# Fitting a helical minibinder to an Enterobacterales peptidase

The site on this Enterobacterales peptidase combines aliphatic and aromatic side chains with tyrosine hydroxyls and exposed loop backbone. A binder has to cover the nonpolar surface without stranding those polar groups away from water or another hydrogen-bonding partner.

Target sequence, possibly a single domain of the enzyme: MNRLDPTNNPTPAHELFHLYQYGYALFKQRWYLEGMAKWMETVFKPEEPVSIAMTAPVDCTAWYSQSYNGAIFWQGVVNHYSAIPVTLGPMTYSNQQPVFRKTVFSGGAMAAPLLTALSQQSTRLTQQYQRPMREWSEKQQHQPQDNETICGVVNQLLSTTP

Starting minibinder, 63 residues: SNFSITIDELEEIVEEVFSEGYSSASDAFLKALEKLRKRVSEEEAFDLSIYLPWIVLKKYEER

All structures and binding outcomes here are computed, so experiments might tell a different story. Mutations always refer to the binder, and each round builds on the best design so far.

## Round 1: p.Ile50Tyr/p.Ile55Trp

The p.Ile50Tyr/p.Ile55Trp variant is predicted to bind worse than the starting design and is dropped. In binder helix 3, Ile50 sits against target Met40, Val43, Phe44 and Phe105, while Ile55 meets target Met91. The variant has no reliable modelled placement, so crowding by the larger rings is only an inference.

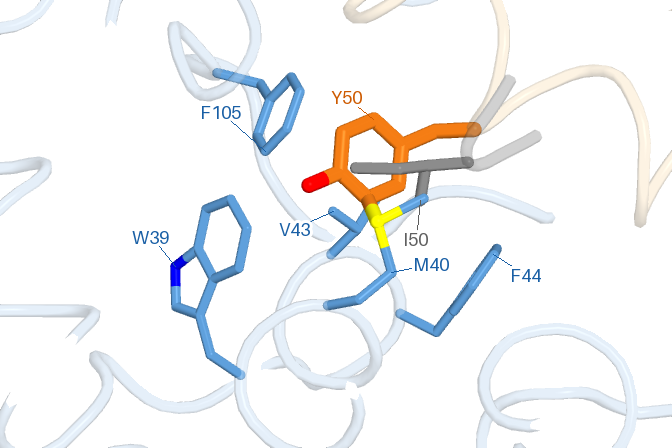
p.Ile50Tyr near target Met40, Val43, Phe44 and Phe105, with the old side chain gray, the new one orange and target residues blue. The close-ups each come from a single predicted structure, whose polar contacts are dashed; the text follows the consensus of the predictions, so the two can differ.

## Round 2: p.Phe29Gly/p.Trp54Phe

With p.Phe29Gly/p.Trp54Phe, predicted binding is about the same, and the starting design stays. Binder helix 2 loses its contacts from positions 29 and 30 to target Leu16 and Leu19. In helix 3, the smaller Phe54 keeps target Pro6, Pro12, Phe44 and Phe100 and adds Ala13, but gives up others, including Leu4 and Val99. The mutations may be individually neutral or may offset each other.

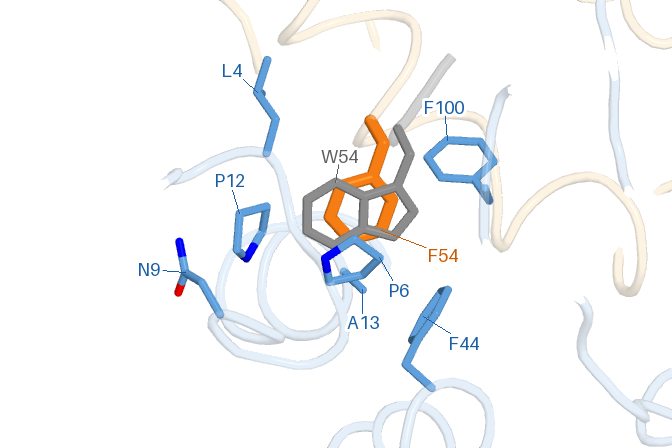
p.Trp54Phe among target Pro6, Pro12, Ala13, Phe44 and Phe100.

## Round 3: p.Leu33Phe/p.Ala45Ile

The pair p.Leu33Phe/p.Ala45Ile is predicted to bind worse and is set aside. Binder Leu33 in helix 2 rests on target Tyr20, which binder Ala45 in helix 3 only grazes. Added bulk may crowd that tyrosine, although the new contacts cannot be assigned with confidence.

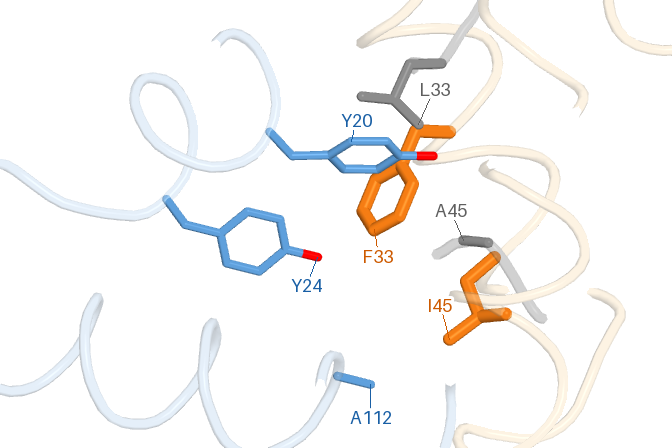
p.Leu33Phe/p.Ala45Ile beside target Tyr20, Tyr24 and Ala112.

## Round 4: p.Asn2Gln/p.Glu43Leu

After p.Asn2Gln/p.Glu43Leu, the design is predicted to bind worse, so neither mutation is kept. Binder Asn2, in the opening loop, has no stable partner, whereas Glu43 in helix 3 lies against target Gly108 and Ala109. That makes position 43 the likelier cause, but the variant's position is too uncertain to confirm it.

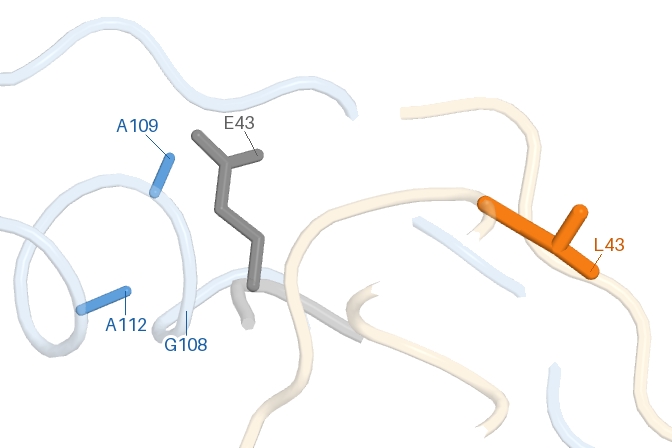
p.Glu43Leu, overlaid on the earlier pose, near target Gly108, Ala109 and Ala112.

## Round 5: p.Phe46Glu/p.Pro53Ala

The p.Phe46Glu/p.Pro53Ala design is predicted to bind worse and is discarded. In helix 3, binder Phe46 occupies a pocket that includes target Phe17, Tyr20, Trp39 and Phe105, and binder Pro53 touches target Ala13 and Leu16. No dependable complex emerges. Burying a carboxylate among aromatic rings is probably costly, though its effect is not separated from the alanine's.

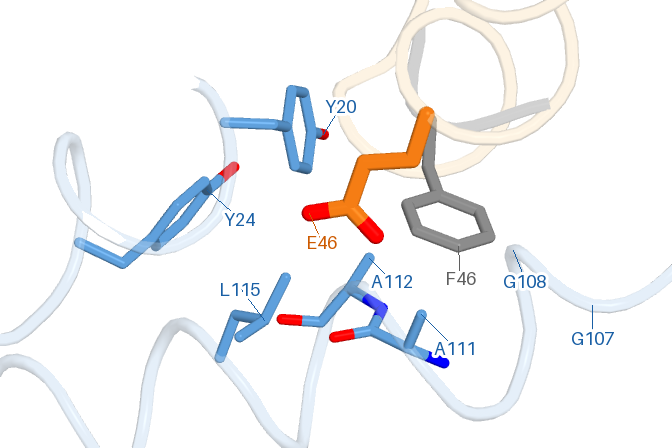
p.Phe46Glu, overlaid on the earlier pose, near target Tyr20, Gly108, Ala111 and Leu115.

## Round 6: p.Arg37Ile/p.Ile50Trp

Combining p.Arg37Ile/p.Ile50Trp gives worse predicted binding, and the starting design stands. Binder Arg37 in helix 2 originally leans on target Tyr24, and binder Ile50 fills the patch around target Met40 and Phe44. The variant cannot be placed reliably. As in round 1, a large ring at position 50 may not fit, but losing the arginine could also matter.

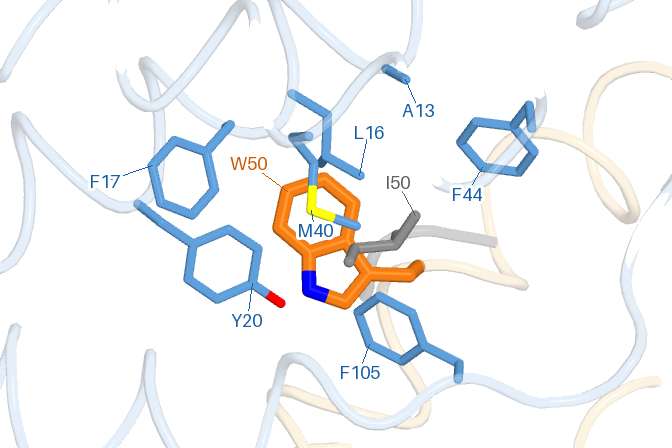
p.Ile50Trp among target Leu16, Phe17, Tyr20, Met40 and Phe44.

## Round 7: p.Glu42Asp/p.Leu48Asp

With p.Glu42Asp/p.Leu48Asp in helix 3, the binder is predicted to bind worse, and the pair is dropped. Binder Glu42 hydrogen-bonds to target Tyr24, and binder Leu48 brushes target Leu88. The new geometry is unresolved. Asp42 may be too short for the bond, and aspartate at either position may destabilize the helix.

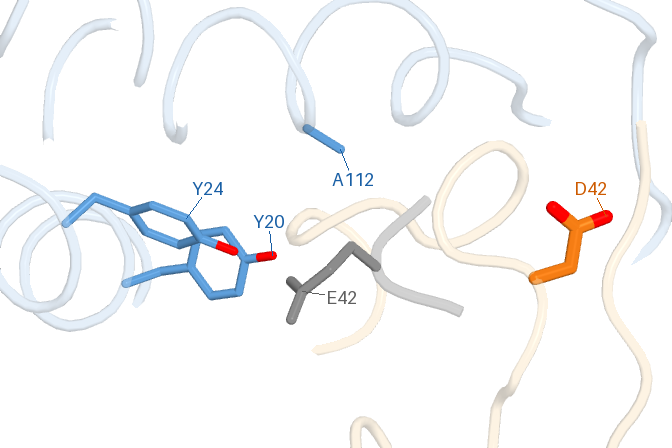
p.Glu42Asp, overlaid on the earlier pose, near target Tyr20, Tyr24 and Ala112.

## Round 8: p.Phe46Tyr/p.Ile50Phe

The p.Phe46Tyr/p.Ile50Phe variant is predicted to bind worse and is not retained. The original residues fill adjoining hollows that share target Phe105. Their replacements add a hydroxyl and a ring, and no convincing bound arrangement results. This suggests that hydrophobicity alone is insufficient here and that shape also matters.

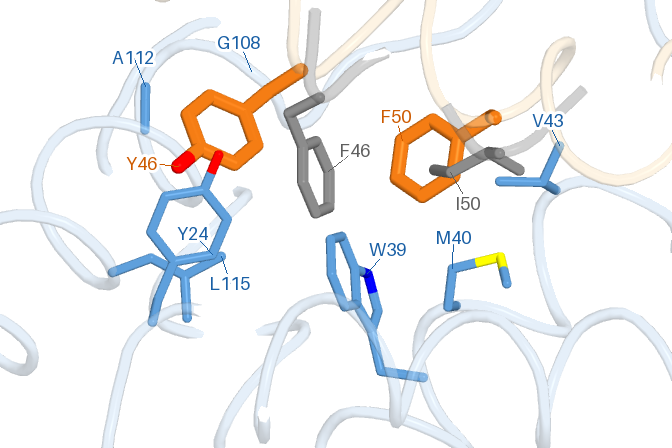
p.Phe46Tyr/p.Ile50Phe near target Tyr24, Trp39, Met40 and Val43.

## Round 9: p.Phe3Ser/p.Glu61Ile

The mutations p.Phe3Ser/p.Glu61Ile leave predicted binding essentially unchanged and are not carried forward. Binder Phe3, in the opening loop, covers target Val86 and Leu88, which serine only skims. In helix 3, Ile61 trades a salt bridge with target Arg3 for contact with target Leu4. Gains elsewhere, including a hydrogen bond from binder Ser1 to the target Thr87 backbone, may compensate.

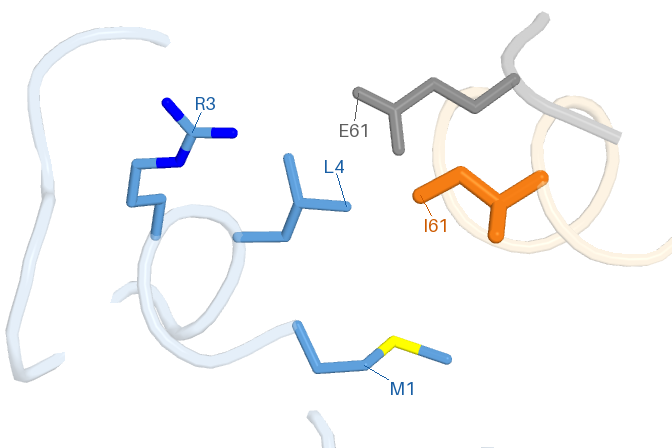
p.Glu61Ile beside target Met1, Arg3 and Leu4.

## Round 10: p.Asp8Glu/p.Pro53Ser

The p.Asp8Glu/p.Pro53Ser variant is predicted to bind far better and becomes the best design so far. In binder helix 1, Asp8 has no stable partner, but the longer Glu8 hydrogen-bonds to the target Ser94 backbone. Binder Ser53 keeps target Leu16 and releases Ala13.

Elsewhere, the binder Phe46 backbone gains a hydrogen bond to target Tyr20, binder Leu57 gains target Ala13 and Leu16, and binder Trp54 loses target Leu4 and Pro12. Proline interrupts helical hydrogen bonding, so its removal may let helix 3 settle more closely. Neither mutation is tested alone, however, and any such benefit from alanine in round 5 would have been masked by its companion mutation.

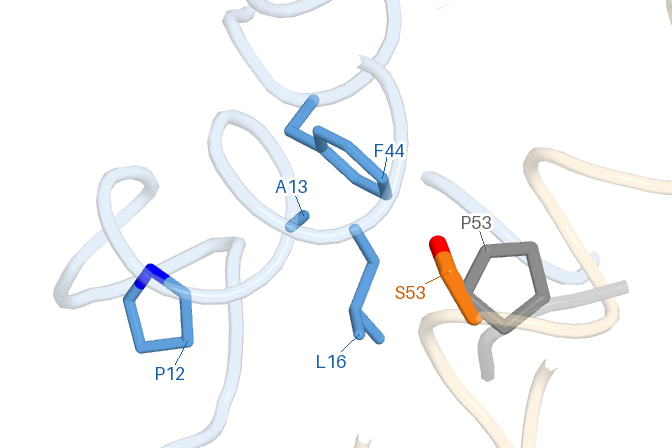
p.Pro53Ser near target Pro12, Ala13, Leu16 and Phe44.

## Round 11: p.Phe29Tyr/p.Trp54Phe

With p.Phe29Tyr/p.Trp54Phe, the binder is predicted to bind far better than the round 10 design, and both mutations join the best design so far. Binder Tyr29 retains target Leu16 and Leu19. Binder Phe54 retains target Pro6, Val99 and Phe100 and adds Phe44, while binder Tyr51 gains a hydrogen bond to the target Gly89 backbone.

The smaller ring may seat more snugly. Its lack of net benefit in round 2, alongside binder Gly29 and Pro53, suggests that context matters or that Tyr29 contributes.

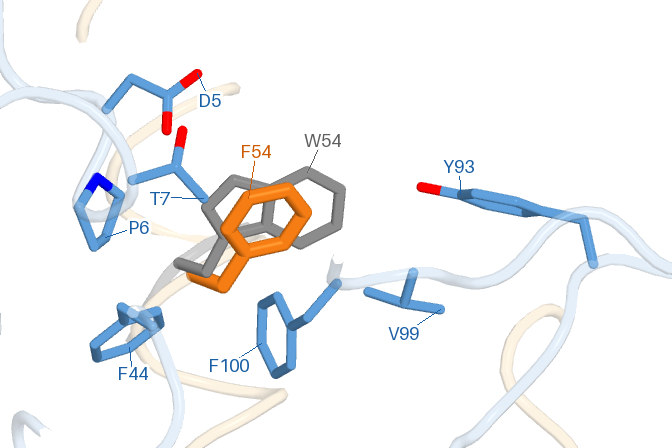
p.Trp54Phe among target Pro6, Phe44, Tyr93, Val99 and Phe100.

## Round 12: p.Phe3Tyr/p.Ser49Lys

The pair p.Phe3Tyr/p.Ser49Lys is predicted to bind far worse than the round 11 design and is dropped. Binder Phe3 contacts target Leu88, and binder Ser49 in helix 3 lies against target Tyr20. A long, charged lysine may not fit the serine's space, but there is no trustworthy placement to show this.

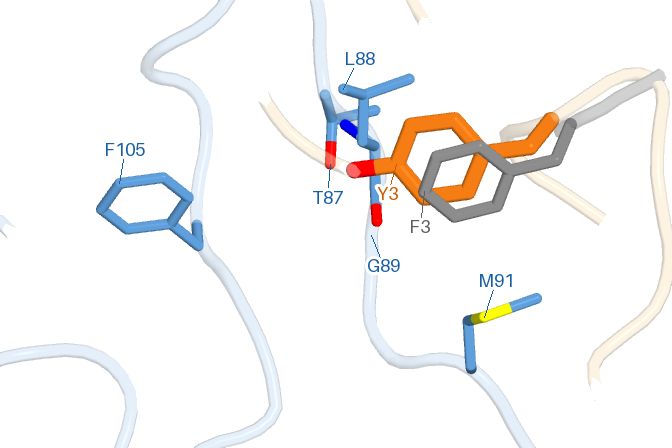
p.Phe3Tyr, overlaid on the earlier pose, near target Leu88, Gly89 and Met91.

## Round 13: p.Tyr29Phe/p.Asp47Tyr

Following p.Tyr29Phe/p.Asp47Tyr, predicted binding is far worse, and neither mutation stays. Binder position 29 keeps the same partners. In helix 3, Asp47 hydrogen-bonds to the backbone of target Gly107 and Gly108, whereas Tyr47 bonds only to Gly108. Binder Leu57 also loses target Ala13, and binder Glu61 loses target Asn2 and Arg3. A compact carboxylate probably suits this glycine backbone better, although removing the Tyr29 hydroxyl may contribute.

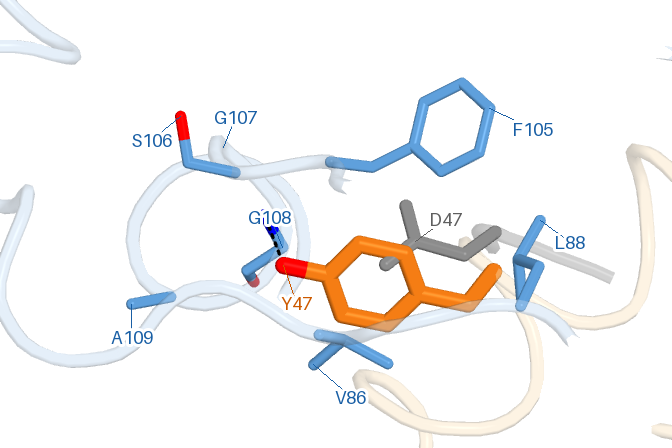
p.Asp47Tyr beside target Val86, Phe105, Gly107 and Gly108.

## Round 14: p.Ile5Glu/p.Ile7Leu

The p.Ile5Glu/p.Ile7Leu design is predicted to bind far worse and is set aside. Binder loop position 5 has no lasting target contact before or after, and position 7 in helix 1 still meets target Met91, so the local contacts do not explain the result. Farther away, despite some gains, binder Ile50 loses target Val43 and binder Glu61 loses target Asn2 and Arg3, suggesting an indirect effect.

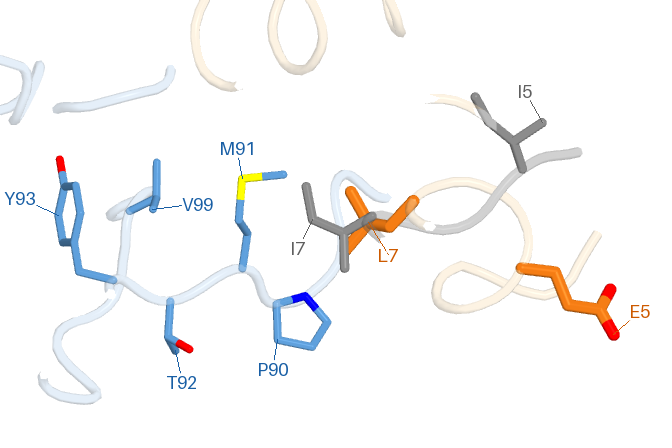
p.Ile5Glu/p.Ile7Leu near target Pro90, Met91, Thr92 and Tyr93.

## Round 15: p.Ile50Val/p.Leu57Lys

With p.Ile50Val/p.Leu57Lys in helix 3, the design is predicted to bind far worse and is discarded. Binder Val50 keeps most of its patch, exchanging target Val43 for Phe100. Binder Leu57 covers target Leu4, Pro12, Ala13 and Leu16, but lysine retains only Pro12. Binder Glu61 also loses its hydrogen bonds to the backbone of target Arg3 and Leu4. A charge on this nonpolar surface plausibly loosens the helix end, though the valine may share responsibility.

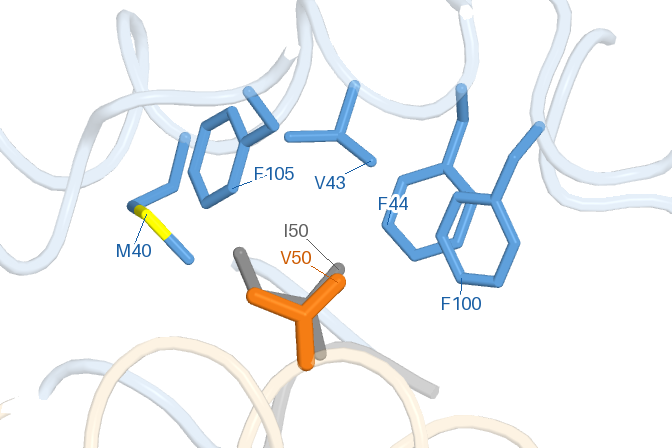
p.Ile50Val among target Met40, Val43, Phe44, Phe100 and Phe105.

## Round 16: p.Leu30Val/p.Phe54Tyr

For p.Leu30Val/p.Phe54Tyr, predicted binding is roughly level with the best design so far, which remains in place. Binder Val30 in helix 2 still reaches target Leu19. Binder Tyr54 keeps target Pro6, Val99 and Phe100 but loses Phe44, and binder Tyr51 loses its bond to target Gly89. Those contacts, gained in round 11, therefore seem insufficient to explain that improvement.

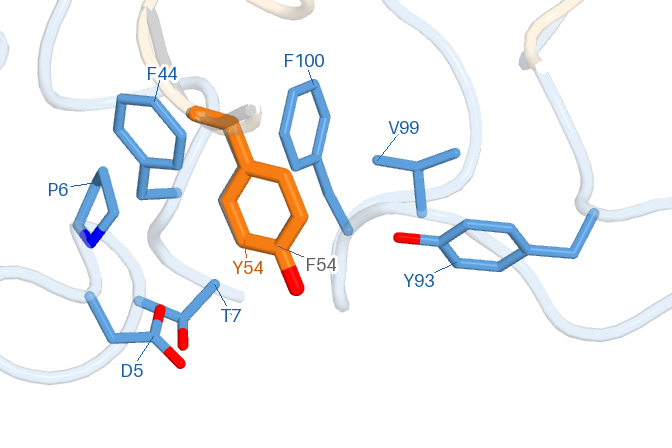
p.Phe54Tyr among target Pro6, Phe44, Val99 and Phe100.

## Round 17: p.Leu33Glu/p.Ala45Tyr

The p.Leu33Glu/p.Ala45Tyr variant is predicted to bind far worse and is not kept. Both original residues border target Tyr20, but neither replacement holds a stable target contact. The binder shifts: its Leu30 and Arg37 leave target Leu19 and Tyr24, while its Phe54 picks up target Ala13. Added charge, added bulk or both may displace helix 2.

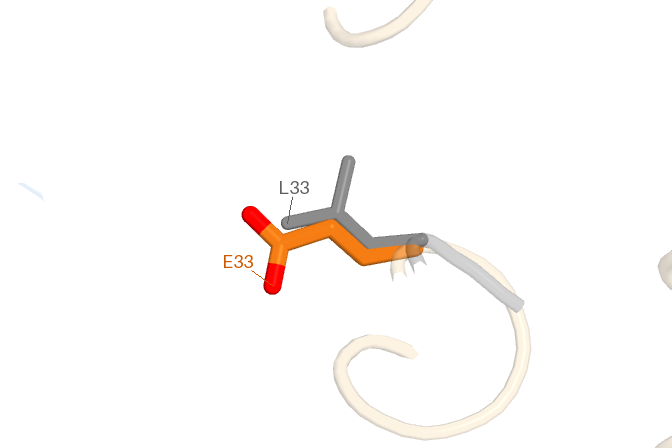
p.Leu33Glu, with the old binder overlaid on the new pose and no target residue near enough to draw.

## Round 18: p.Phe46Ser/p.Ile50Val

After p.Phe46Ser/p.Ile50Val, the binder is predicted to bind far worse, and the pair is dropped. Serine removes the ring lying against target Phe17, Tyr20 and Trp39, and valine shortens the side chain beside target Met40 and Val43. The bound arrangement is uncertain, but underfilling these pockets is a reasonable explanation.

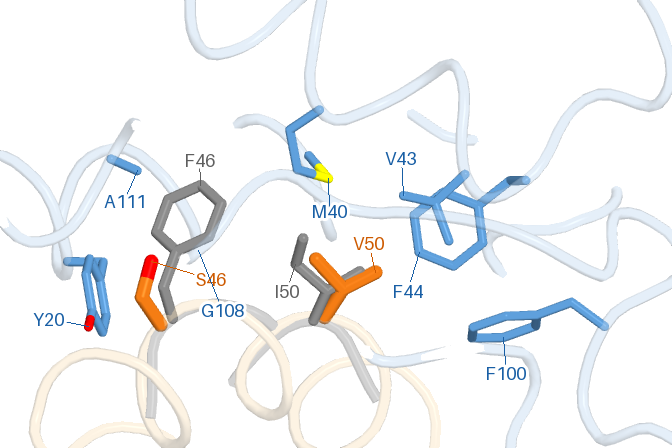
p.Phe46Ser/p.Ile50Val, overlaid on the earlier pose, near target Tyr20, Met40, Val43 and Phe44.

## Final design: p.Asp8Glu/p.Phe29Tyr/p.Pro53Ser/p.Trp54Phe

The round 11 design is the best overall. It is predicted to bind far better than the start, and its interface is modelled with confidence.

Final sequence: SNFSITIEELEEIVEEVFSEGYSSASDAYLKALEKLRKRVSEEEAFDLSIYLSFIVLKKYEER

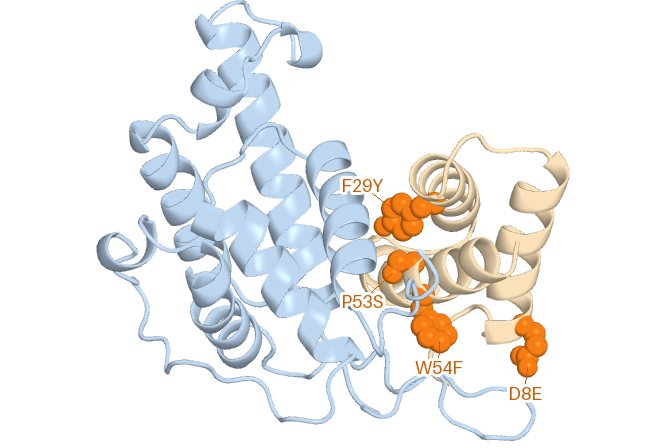
The final complex, with the target pale blue, the binder pale orange and side chains that differ from the start as orange spheres.

## What this target wants from a binder

The predictions favor a binder helix with a closely fitted nonpolar face. Binder Phe46 supplies a ring for the pocket at target Phe17, Tyr20 and Trp39, and binder Ile50 a branched aliphatic chain for target Met40, Val43 and Phe44. Phenylalanine or tyrosine at binder position 54 suits target Pro6, Val99 and Phe100, while leucine at 57 covers the surface around target Pro12 and Leu16. From binder helix 2, Tyr29, Leu30 and Leu33 extend the coverage over target Leu16, Leu19 and Tyr20.

Around this core, the favored design pairs binder Asp47 with the target Gly107 and Gly108 backbone, and binder Arg37 and Glu42 with target Tyr24. Binder Glu61 bonds to the target Arg3 and Leu4 backbone, although isoleucine is tolerated there in round 9. Small serines occupy binder positions 49 and 53. The role of binder Glu8 is less clear, since its hydrogen bond is not among the final contacts.

Because the mutations come in pairs, individual effects remain inferences. With that limit, the predictions favor avoiding aromatic rings at binder position 50, small or charged residues at 46, charge at 33 or 57, extra bulk at 45, 47 or 49, and proline at 53.